# Mutating a nanobody against GSK3B-interacting protein

Target, GSK3B-interacting protein from Cecidomyiini (possibly a single domain of it): MSAIQNPNNGCDAINWPDEANAVINDIKSHVRQLFISTILPPTDLDIYLNCETLESKKCTIRLSNDGFQIVSNSFDKIEDLNGYPYETPYALLNELSPAYINSFGNELTNALFNLQRNEE

Starting binder, a nanobody (VHH): QVQLVESGGGLVQPGGSLRLSCAASGFTLSKFDASWVRQAPGEGFEWVSSIDTSGRAFDGDSAKGRFTTSRDDAKNTLYLQMSNLQPEDTGVYYCATLYFDGGRIVIHSWGQGTQVTVSS

In silico complex, binder last:
Amino acid sequence: MSAIQNPNNGCDAINWPDEANAVINDIKSHVRQLFISTILPPTDLDIYLNCETLESKKCTIRLSNDGFQIVSNSFDKIEDLNGYPYETPYALLNELSPAYINSFGNELTNALFNLQRNEE
Amino acid sequence: QVQLVESGGGLVQPGGSLRLSCAASGFTLSKFDASWVRQAPGEGFEWVSSIDTSGRAFDGDSAKGRFTTSRDDAKNTLYLQMSNLQPEDTGVYYCATLYFDGGRIVIHSWGQGTQVTVSS
């Protein structure tokens, strides 16, 4: 999933729980926990996810049309962190998780190695 | 026709600097994340640095504090500014464009590389 820009026709409002579940399925293997907050309710504009990185860092993430924004350094809270939204969950993980950064480099080099092996 | 062409490599003394360029043609660079990787003779690929579509760079261990990745999307060009080069930085430097599909890296395009040699 990437940055969400929806030229809304009025009948196709974003289902934020569905979007959140898609994100969870995409990146759950890269974190210790990722789940929809049951304390911070979704609205027509956003939904909140609780994330614990592989380093055991906890945060609350707001998912909206602005992308992914860290809104606190703990579960189920909104604080004034004045954070910049990330366009993708991968960009957010690159900021938060050294373990994810290390695996990114390995995956990239493996992908290039495989392309080199399969040259036609 | 989609193409990435690296340039700016050459022979440099230890402690020296080089600026590599990667010119994209046949596609719009701003739509993709981009990476620099390098390969010494007889070695595997090593991730150097990446930059996302919003201009945030993330560096591998070898690049931290010494190399700066940037993009000029108006010129459809990616740059790697290298400083304090050492003999272990010798190798062929490649740029690649990529995106994510289901949490996995997909290589969109990569170049033929430019040789960097650090020797006294």
């Amino acid at each position: 999933m990437s940055a969400i820009q929806n030229p809304n026709n009025g009948c196709d409002a974003i289902n934020w729980p569905d979007e959140a579940n898609a994100v969870i399925n995409d990146i759950k293997s890269h974190v210790r926990q990722l789940f929809i907050s049951t304390i911070l309710p979704p609205t027509d504009l956003d939904i909140y996810l609780n994330c614990e990185t592989l380093e055991s860092k906890k945060c609350t993430i707001r998912l909206s049309n602005d992308g992914f924004q860290i809104v606190s350094n703990s579960f189920d809270k909104i604080e004034d962190l004045n954070g910049y939204p990330y366009e993708t969950p991968y960009a957010l993980l690159n900021e938060l998780s050294p373990a994810y950064i290390n695996s990114f480099g390995n995956e990239l080099t493996n992908a290039l190695f495989n392309l080199q092996r399969n040259e036609e | 026709q989609v193409q990435l062409v690296e340039s700016g490599g050459g022979l440099v003394q230890p402690g020296g600097s080089l600026r590599l360029s990667c010119a994209a043609s046949g596609f719009t660079l701003s739509k993709f994340d981009a990476s620099w990787v390098r390969q010494a003779p007889g070695e595997g690929f090593e991730w150097v640095s990446s930059i996302d579509t919003s201009g945030r760079a993330f560096d591998g261990d070898s690049a931290k504090g010494r190399f700066t990745t940037s993009r000029d999307d108006a010129k459809n060009t990616l740059y790697l500014q290298m400083s304090n080069l050492q003999p272990e930085d010798t190798g062929v430097y490649y740029c690649a464009t990529l995106y994510f599909d289901g949490g996995r890296i997909v290589i969109h395009s990569w170049g033929q590389g430019t040789q960097v040699t650090v020797s006294s």

The site was mostly helical, built around a largely hydrophobic face that included target Phe104, Leu108 and Leu112. The starting binder covered it with framework residues Val37, Phe45, Trp47 and Trp110 and with CDR3, while CDR2 reached toward the target loop around Tyr84 and Tyr86. Numbering runs sequentially along each chain and follows no antibody scheme.

All structures and binding outcomes here were predicted computationally, and none was measured. Each mutant was made from, and compared with, the best design so far, called the reference.

## 1. R56Q

The predicted binding call for R56Q was a loss. In CDR2, binder Arg56 had rested against target Tyr84 and Tyr86 and hydrogen-bonded to the backbone of target Pro85. Gln56 traded these for contact with target Ala91, suggesting that the longer arginine was better able to reach the aromatic loop. Arg56 was retained.

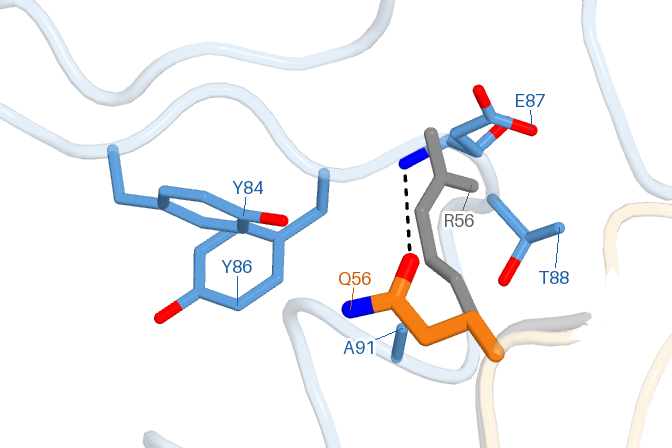
R56Q near target Tyr84, Tyr86 and Ala91, with the old binder laid onto the new pose, the old side chain gray, the new one orange and target residues blue. These views use one predicted model apiece and draw its polar contacts as dashes; some don't hold up in repeat predictions, and the text doesn't count them.

## 2. S54G

Judged against the reference, S54G conferred improved predicted binding. Binder Ser54 in CDR2 had only grazed target Glu87, whereas Gly54 made a backbone hydrogen bond to it. Glycine allows backbone angles that other residues disfavor, which may have let the loop turn toward the carboxylate. This mutant became the reference.

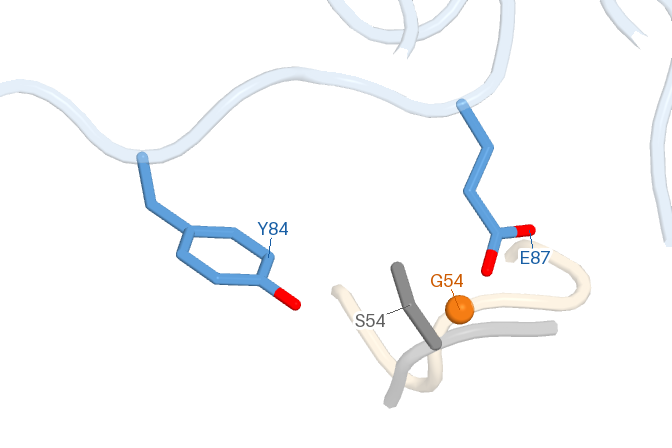
S54G with target Tyr84 and Glu87.

## 3. F58Q

Per the model, F58Q probably impaired recognition of the target severely. Binder Phe58 in CDR2 had packed against target Asn94 and Phe104, and the mutant could not be placed reliably on the target. A flexible, polar amide was probably a poor substitute for a ring at the edge of the hydrophobic face. The mutation was dropped.

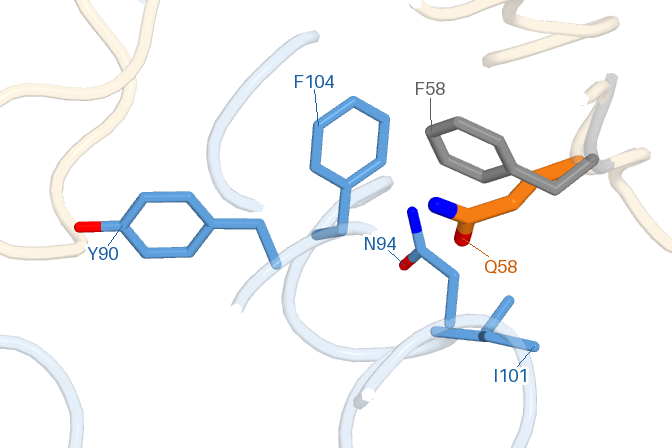
F58Q laid onto the earlier design's pose, with target Tyr90, Asn94, Ile101 and Phe104.

## 4. A34S

With A34S, the binder outperformed the reference in the prediction. Neither alanine nor serine at this CDR1 position made lasting contact with the target. In CDR3, however, binder Leu98 gained packing against target Phe104, and binder Arg104 formed a salt bridge with target Glu107. The effect may have been indirect, through the way CDR3 sat. A34S was carried forward.

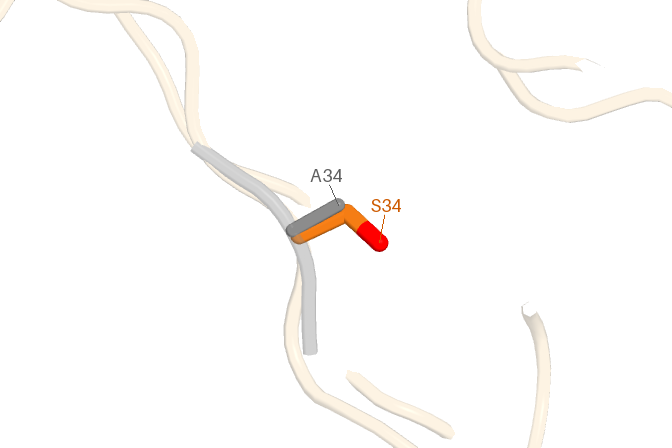
A34S, with no target residue near enough to draw.

## 5. S50F and I105M

Applied together, S50F and I105M were predicted to be highly detrimental to binding. Binder Ser50 in CDR2 had lain against target Phe104. Binder Ile105 in CDR3 had contacted target Phe104, Glu107 and Leu108, with a backbone hydrogen bond to Glu107. No dependable binding pose emerged for the mutant. A ring at position 50 may have crowded the interface, or methionine may have fitted less well than branched isoleucine. The two effects could not be separated, and neither mutation was kept.

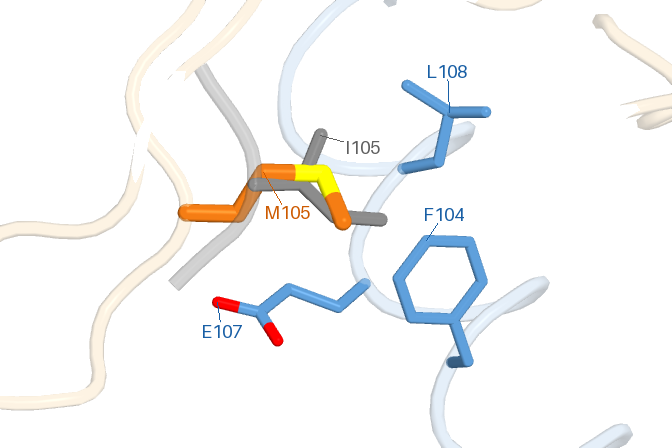
I105M with target Phe104, Glu107 and Leu108.

## 6. D101Y

The computed binding call for D101Y was essentially no change. Neither Asp101 nor Tyr101 in the binder's CDR3 engaged the target consistently, which probably explains why exchanging a charge for an aromatic ring mattered so little. The reference kept Asp101.

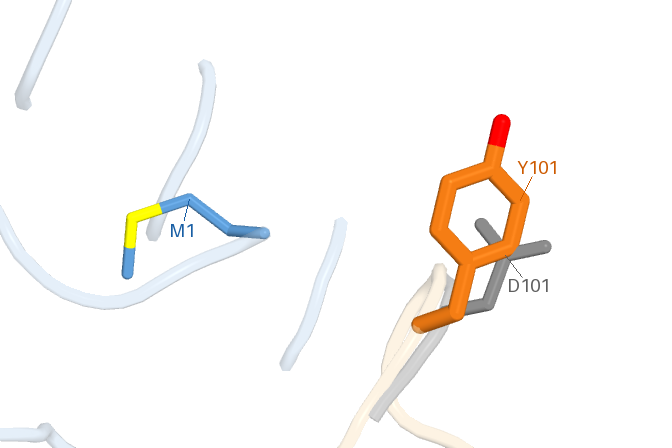
D101Y with target Met1.

## 7. T28R and S30R

Compared with the reference, T28R and S30R together improved modelled binding. Neither original CDR1 residue had held a contact with the target. Binder Arg30 now formed a salt bridge with target Glu87, while binder Arg28 stayed unengaged. Pairing a long, positive side chain with the acidic loop residue was a plausible source of the gain, although neither mutation was tried alone. Both entered the reference.

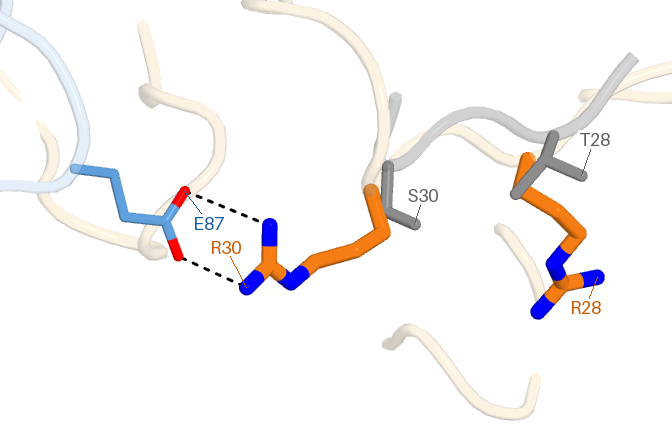
S30R and T28R with target Glu87.

## 8. K31G

According to the model, K31G probably left recognition of the target intact. Binder position 31 in CDR1 had no stable target partner before or after, so its positive charge appeared dispensable, even next to binder Arg30. The reference was unchanged.

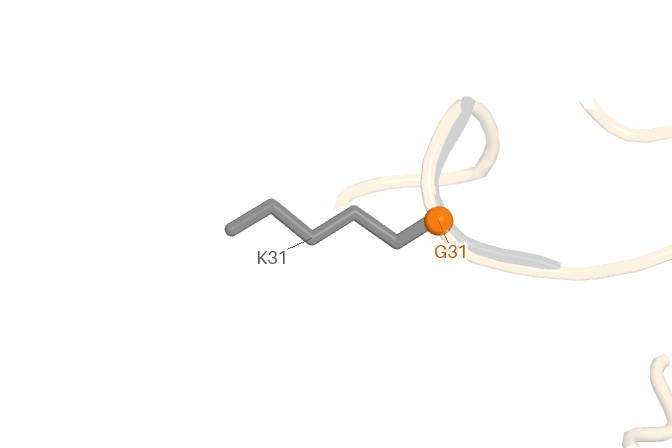
K31G, with no target residue within drawing distance.

## 9. F58K

The F58K mutant was predicted to underperform the reference by a wide margin. Binder Lys58 still packed against target Asn94 and Phe104, and added a hydrogen bond to Asn94. Elsewhere, binder Arg30 and Thr53 lost their polar links to target Glu87, and the backbone of binder Gly103 lost its hydrogen bond to target Tyr90. The ring may have helped seat the whole binder in a way that a local hydrogen bond could not. Phe58 stayed.

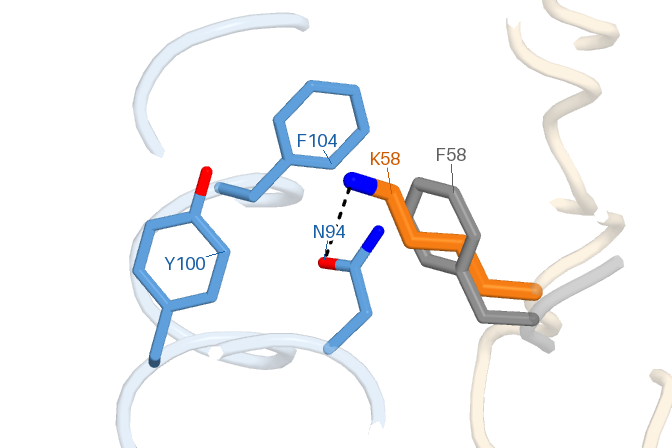
F58K with target Asn94, Tyr100 and Phe104.

## 10. K31D and L98F

In this binder, K31D with L98F was predicted to be strongly detrimental. Binder position 31 remained out of contact. In CDR3, Phe98 reached target Leu108 as well as Phe104, but binder Val37 lost its own contact with Leu108. The salt bridge from binder Arg30 to target Glu87 also went, as did the backbone hydrogen bond from binder Gly103 to target His30. The larger ring may have displaced its neighbors, or the new acid may have disturbed Arg30. Both mutations were discarded.

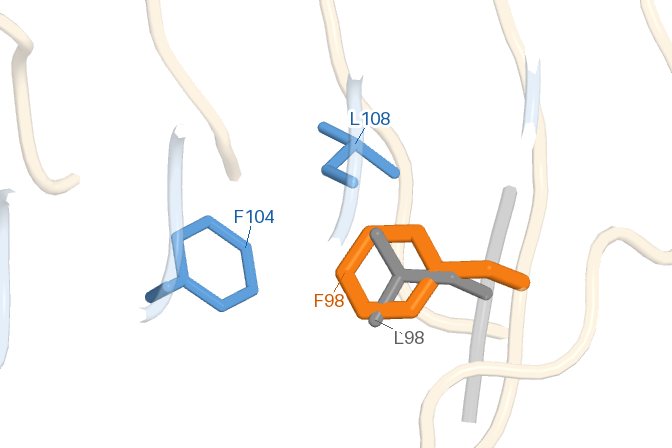
L98F with target Phe104 and Leu108.

## 11. F58L and R104K

The predicted call for F58L with R104K was a large loss of binding. Binder Leu58 kept contact with target Asn94 but exchanged target Phe104 for Ile101. The binder's own position 104, in CDR3, only brushed target Glu107 as either arginine or lysine. Binder Arg30, Leu98 and Gly103 lost their respective contacts with target Glu87, Phe104 and His30. Hydrophobicity alone may have been insufficient at position 58, though R104K could have contributed. Neither was adopted.

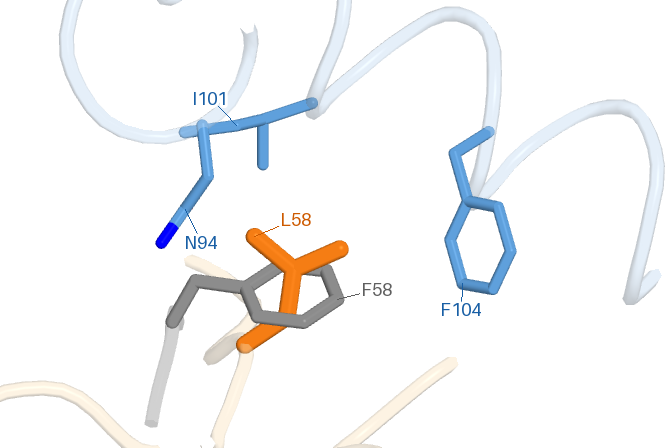
F58L with target Asn94, Ile101 and Phe104.

## 12. G103K

Relative to the reference, G103K conferred greatly diminished predicted binding. The backbone of binder Gly103 in CDR3 had hydrogen-bonded to target His30 and Tyr90, and the mutant's placement on the target was uncertain. Such a close backbone approach probably left little room for a side chain, or required a conformation that favors glycine. Gly103 was retained.

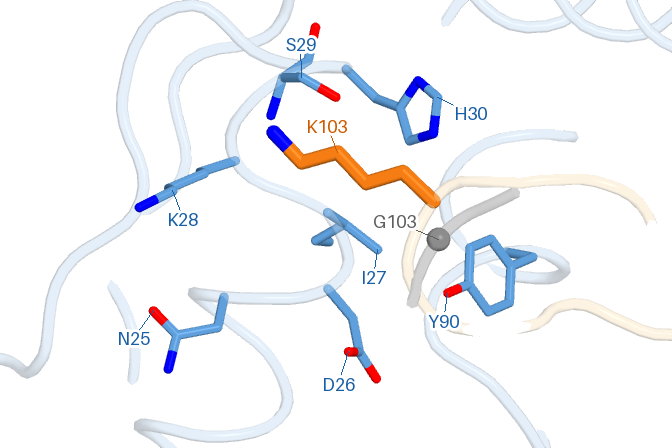
G103K laid onto the earlier design's pose, with target Asn25 through His30 and Tyr90.

## 13. G103E and R104S

Per the model, G103E with R104S probably weakened recognition sharply. In the reference, binder Gly103 bonded to target His30 and Tyr90, while binder Arg104 made only glancing contact with target Glu107. The mutant gave no trustworthy complex. Losing the glycine seemed the likelier cause, but this pair alone could not establish that. Both mutations were dropped.

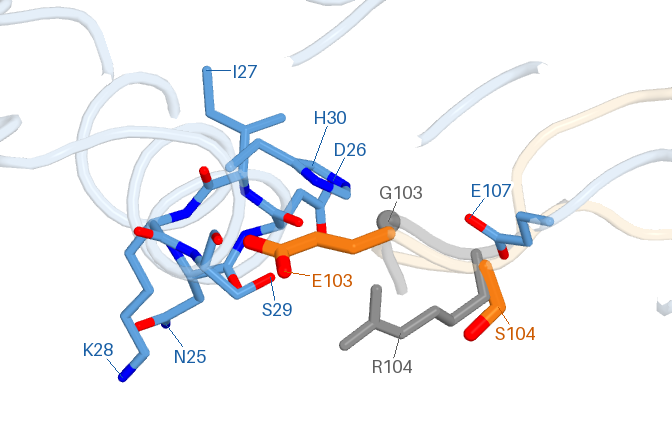
G103E and R104S laid onto the earlier design's pose, with target Asn25 through His30 and Glu107.

## 14. G54I

Carrying G54I, the binder fell far short of the reference in the prediction. Binder Gly54 had lightly touched target Tyr84 and Glu87. Ile54 packed against Glu87, but binder Arg30 and Thr53 lost their bonds to that residue, and binder Arg56 came away from target Tyr84. A branched, nonpolar side chain probably obstructed the polar contacts around the carboxylate. Gly54 stayed.

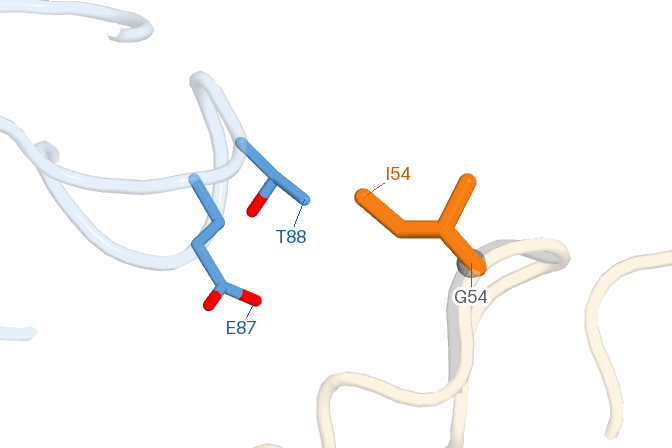
G54I with target Glu87 and Thr88, the old binder laid onto the new pose.

## 15. G103E

On its own, G103E was predicted to be very damaging to binding. With binder Gly103 replaced, there was again no reliable pose, so the glutamate was enough to cause a large loss without R104S. Lysine and glutamate had both fared badly despite opposite charges, pointing to size or backbone geometry as the constraint near target His30 and Tyr90. The reference stood.

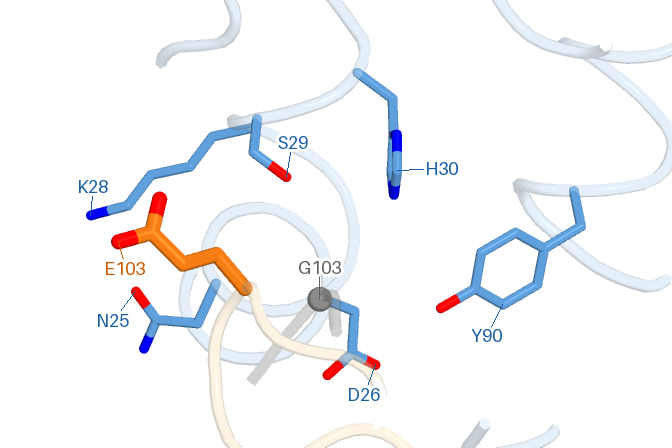
G103E with target Asn25, Asp26, Lys28, Ser29, His30 and Tyr90.

## 16. D33E and G102R

The modelled binding call for D33E with G102R was a gain. Binder Asp33 in CDR1 had lacked a steady partner, whereas Glu33, longer by a methylene, packed against target Phe104. In CDR3, Gly102 had skimmed target Asp26, and Arg102 skimmed both Asp26 and target Tyr90 without forming a salt bridge. Extra reach at position 33 or positive charge near Asp26 may have helped, but neither was isolated. This mutant became the reference.

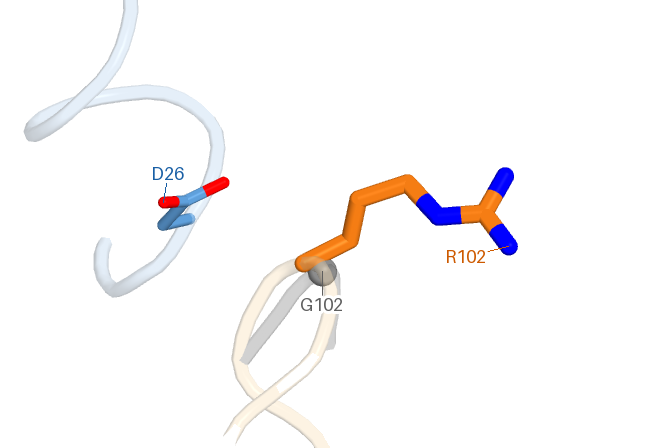
G102R with target Asp26.

## 17. I107V

Judged against the reference, I107V made no appreciable difference to predicted binding. The shorter CDR3 side chain lost target Ala111 but kept target Leu112 and Leu115. Meanwhile, binder Arg56 gained a hydrogen bond to target Tyr86, and binder Leu98 reached target Leu108. Valine apparently preserved enough of the hydrophobic packing. The reference kept Ile107.

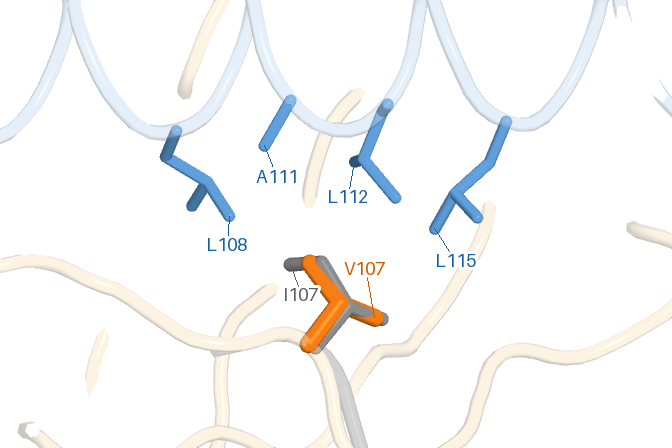
I107V with target Leu108, Ala111, Leu112 and Leu115.

## 18. E33I and D52E

The model indicated that E33I with D52E probably impaired recognition greatly. Binder Ile33 scarcely reached target Phe104, against which Glu33 had packed. In CDR2, Asp52 had faintly contacted target Ala91 and Asn94, and Glu52 settled against Ala91. Binder Leu98 also gained contact with target Leu108. These modest shifts did not explain so large a loss, and neither mutation was kept.

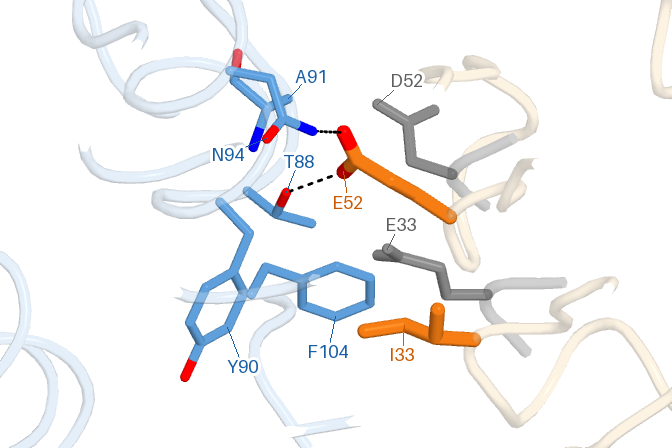
D52E and E33I with target Thr88, Tyr90, Ala91, Asn94 and Phe104.

## 19. G54R and F58Y

With G54R and F58Y, the binder was predicted to perform far below the reference. Binder Gly54 had sat just within reach of target Glu87, whereas Arg54 packed and formed a salt bridge with target Glu19. Binder Tyr58 kept target Phe104 but exchanged Asn94 for Thr88 and Tyr90. Binder Arg30, Glu33 and Gln39 lost their respective contacts with target Glu87, Phe104 and Gln116. Either mutation may have shifted the binder on the site, and both were discarded.

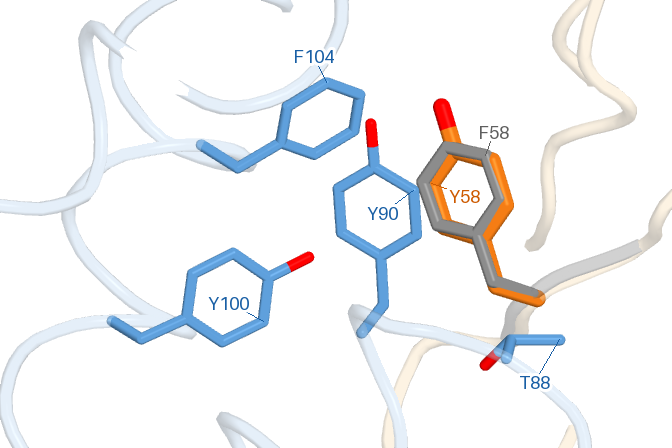
F58Y with target Thr88, Tyr90, Tyr100 and Phe104, the old binder laid onto the new pose.

## The final design

The best design overall was mutant 16, which carried T28R, S30R, D33E, A34S, S54G and G102R. It was predicted to bind far better than the starting nanobody, and its interface was modelled with confidence.

Final sequence: QVQLVESGGGLVQPGGSLRLSCAASGFRLRKFESSWVRQAPGEGFEWVSSIDTGGRAFDGDSAKGRFTTSRDDAKNTLYLQMSNLQPEDTGVYYCATLYFDRGRIVIHSWGQGTQVTVSS

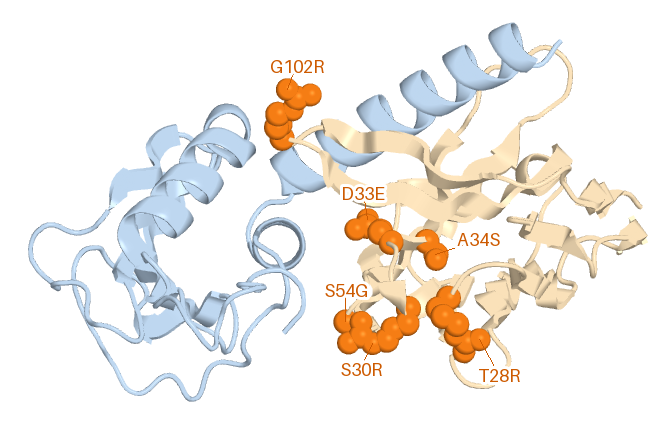
The whole final complex, with the target pale blue, the binder pale orange and side chains that differ from the start as orange spheres.

## What this target wants from a binder

The predictions favored hydrophobic cover for the target helix from Phe104 to Leu115. Binder Val37, Phe45, Trp47 and Trp110 supplied it from the framework, although they were never varied, and Leu98, Phe100, Ile105 and Ile107 supplied it from CDR3. Valine also served at position 107. Phenylalanine was preferred at binder position 58, against target Asn94 and Phe104: glutamine and lysine each fared much worse, as did leucine and tyrosine in paired mutations.

At the target loop, the favored arrangement was polar, with binder Arg30 and Thr53 bonding to target Glu87, glycine at binder position 54, and the long binder Arg56 against target Tyr86. Glycine was also favored at binder position 103, whose backbone met target His30 and Tyr90. Binder Ser34 appeared to help indirectly, and Glu33 and Arg102 helped as a pair.

The predictions argued against bulky side chains at binder positions 54 and 103 and against replacing Phe58. Less certainly, because these came in pairs, they disfavored phenylalanine at binder positions 50 and 98, and E33I with D52E. Several mutants gained a local contact while losing the links to target Glu87, and all of those were predicted to bind far worse, so an added contact is best judged by what happens to the rest of the interface.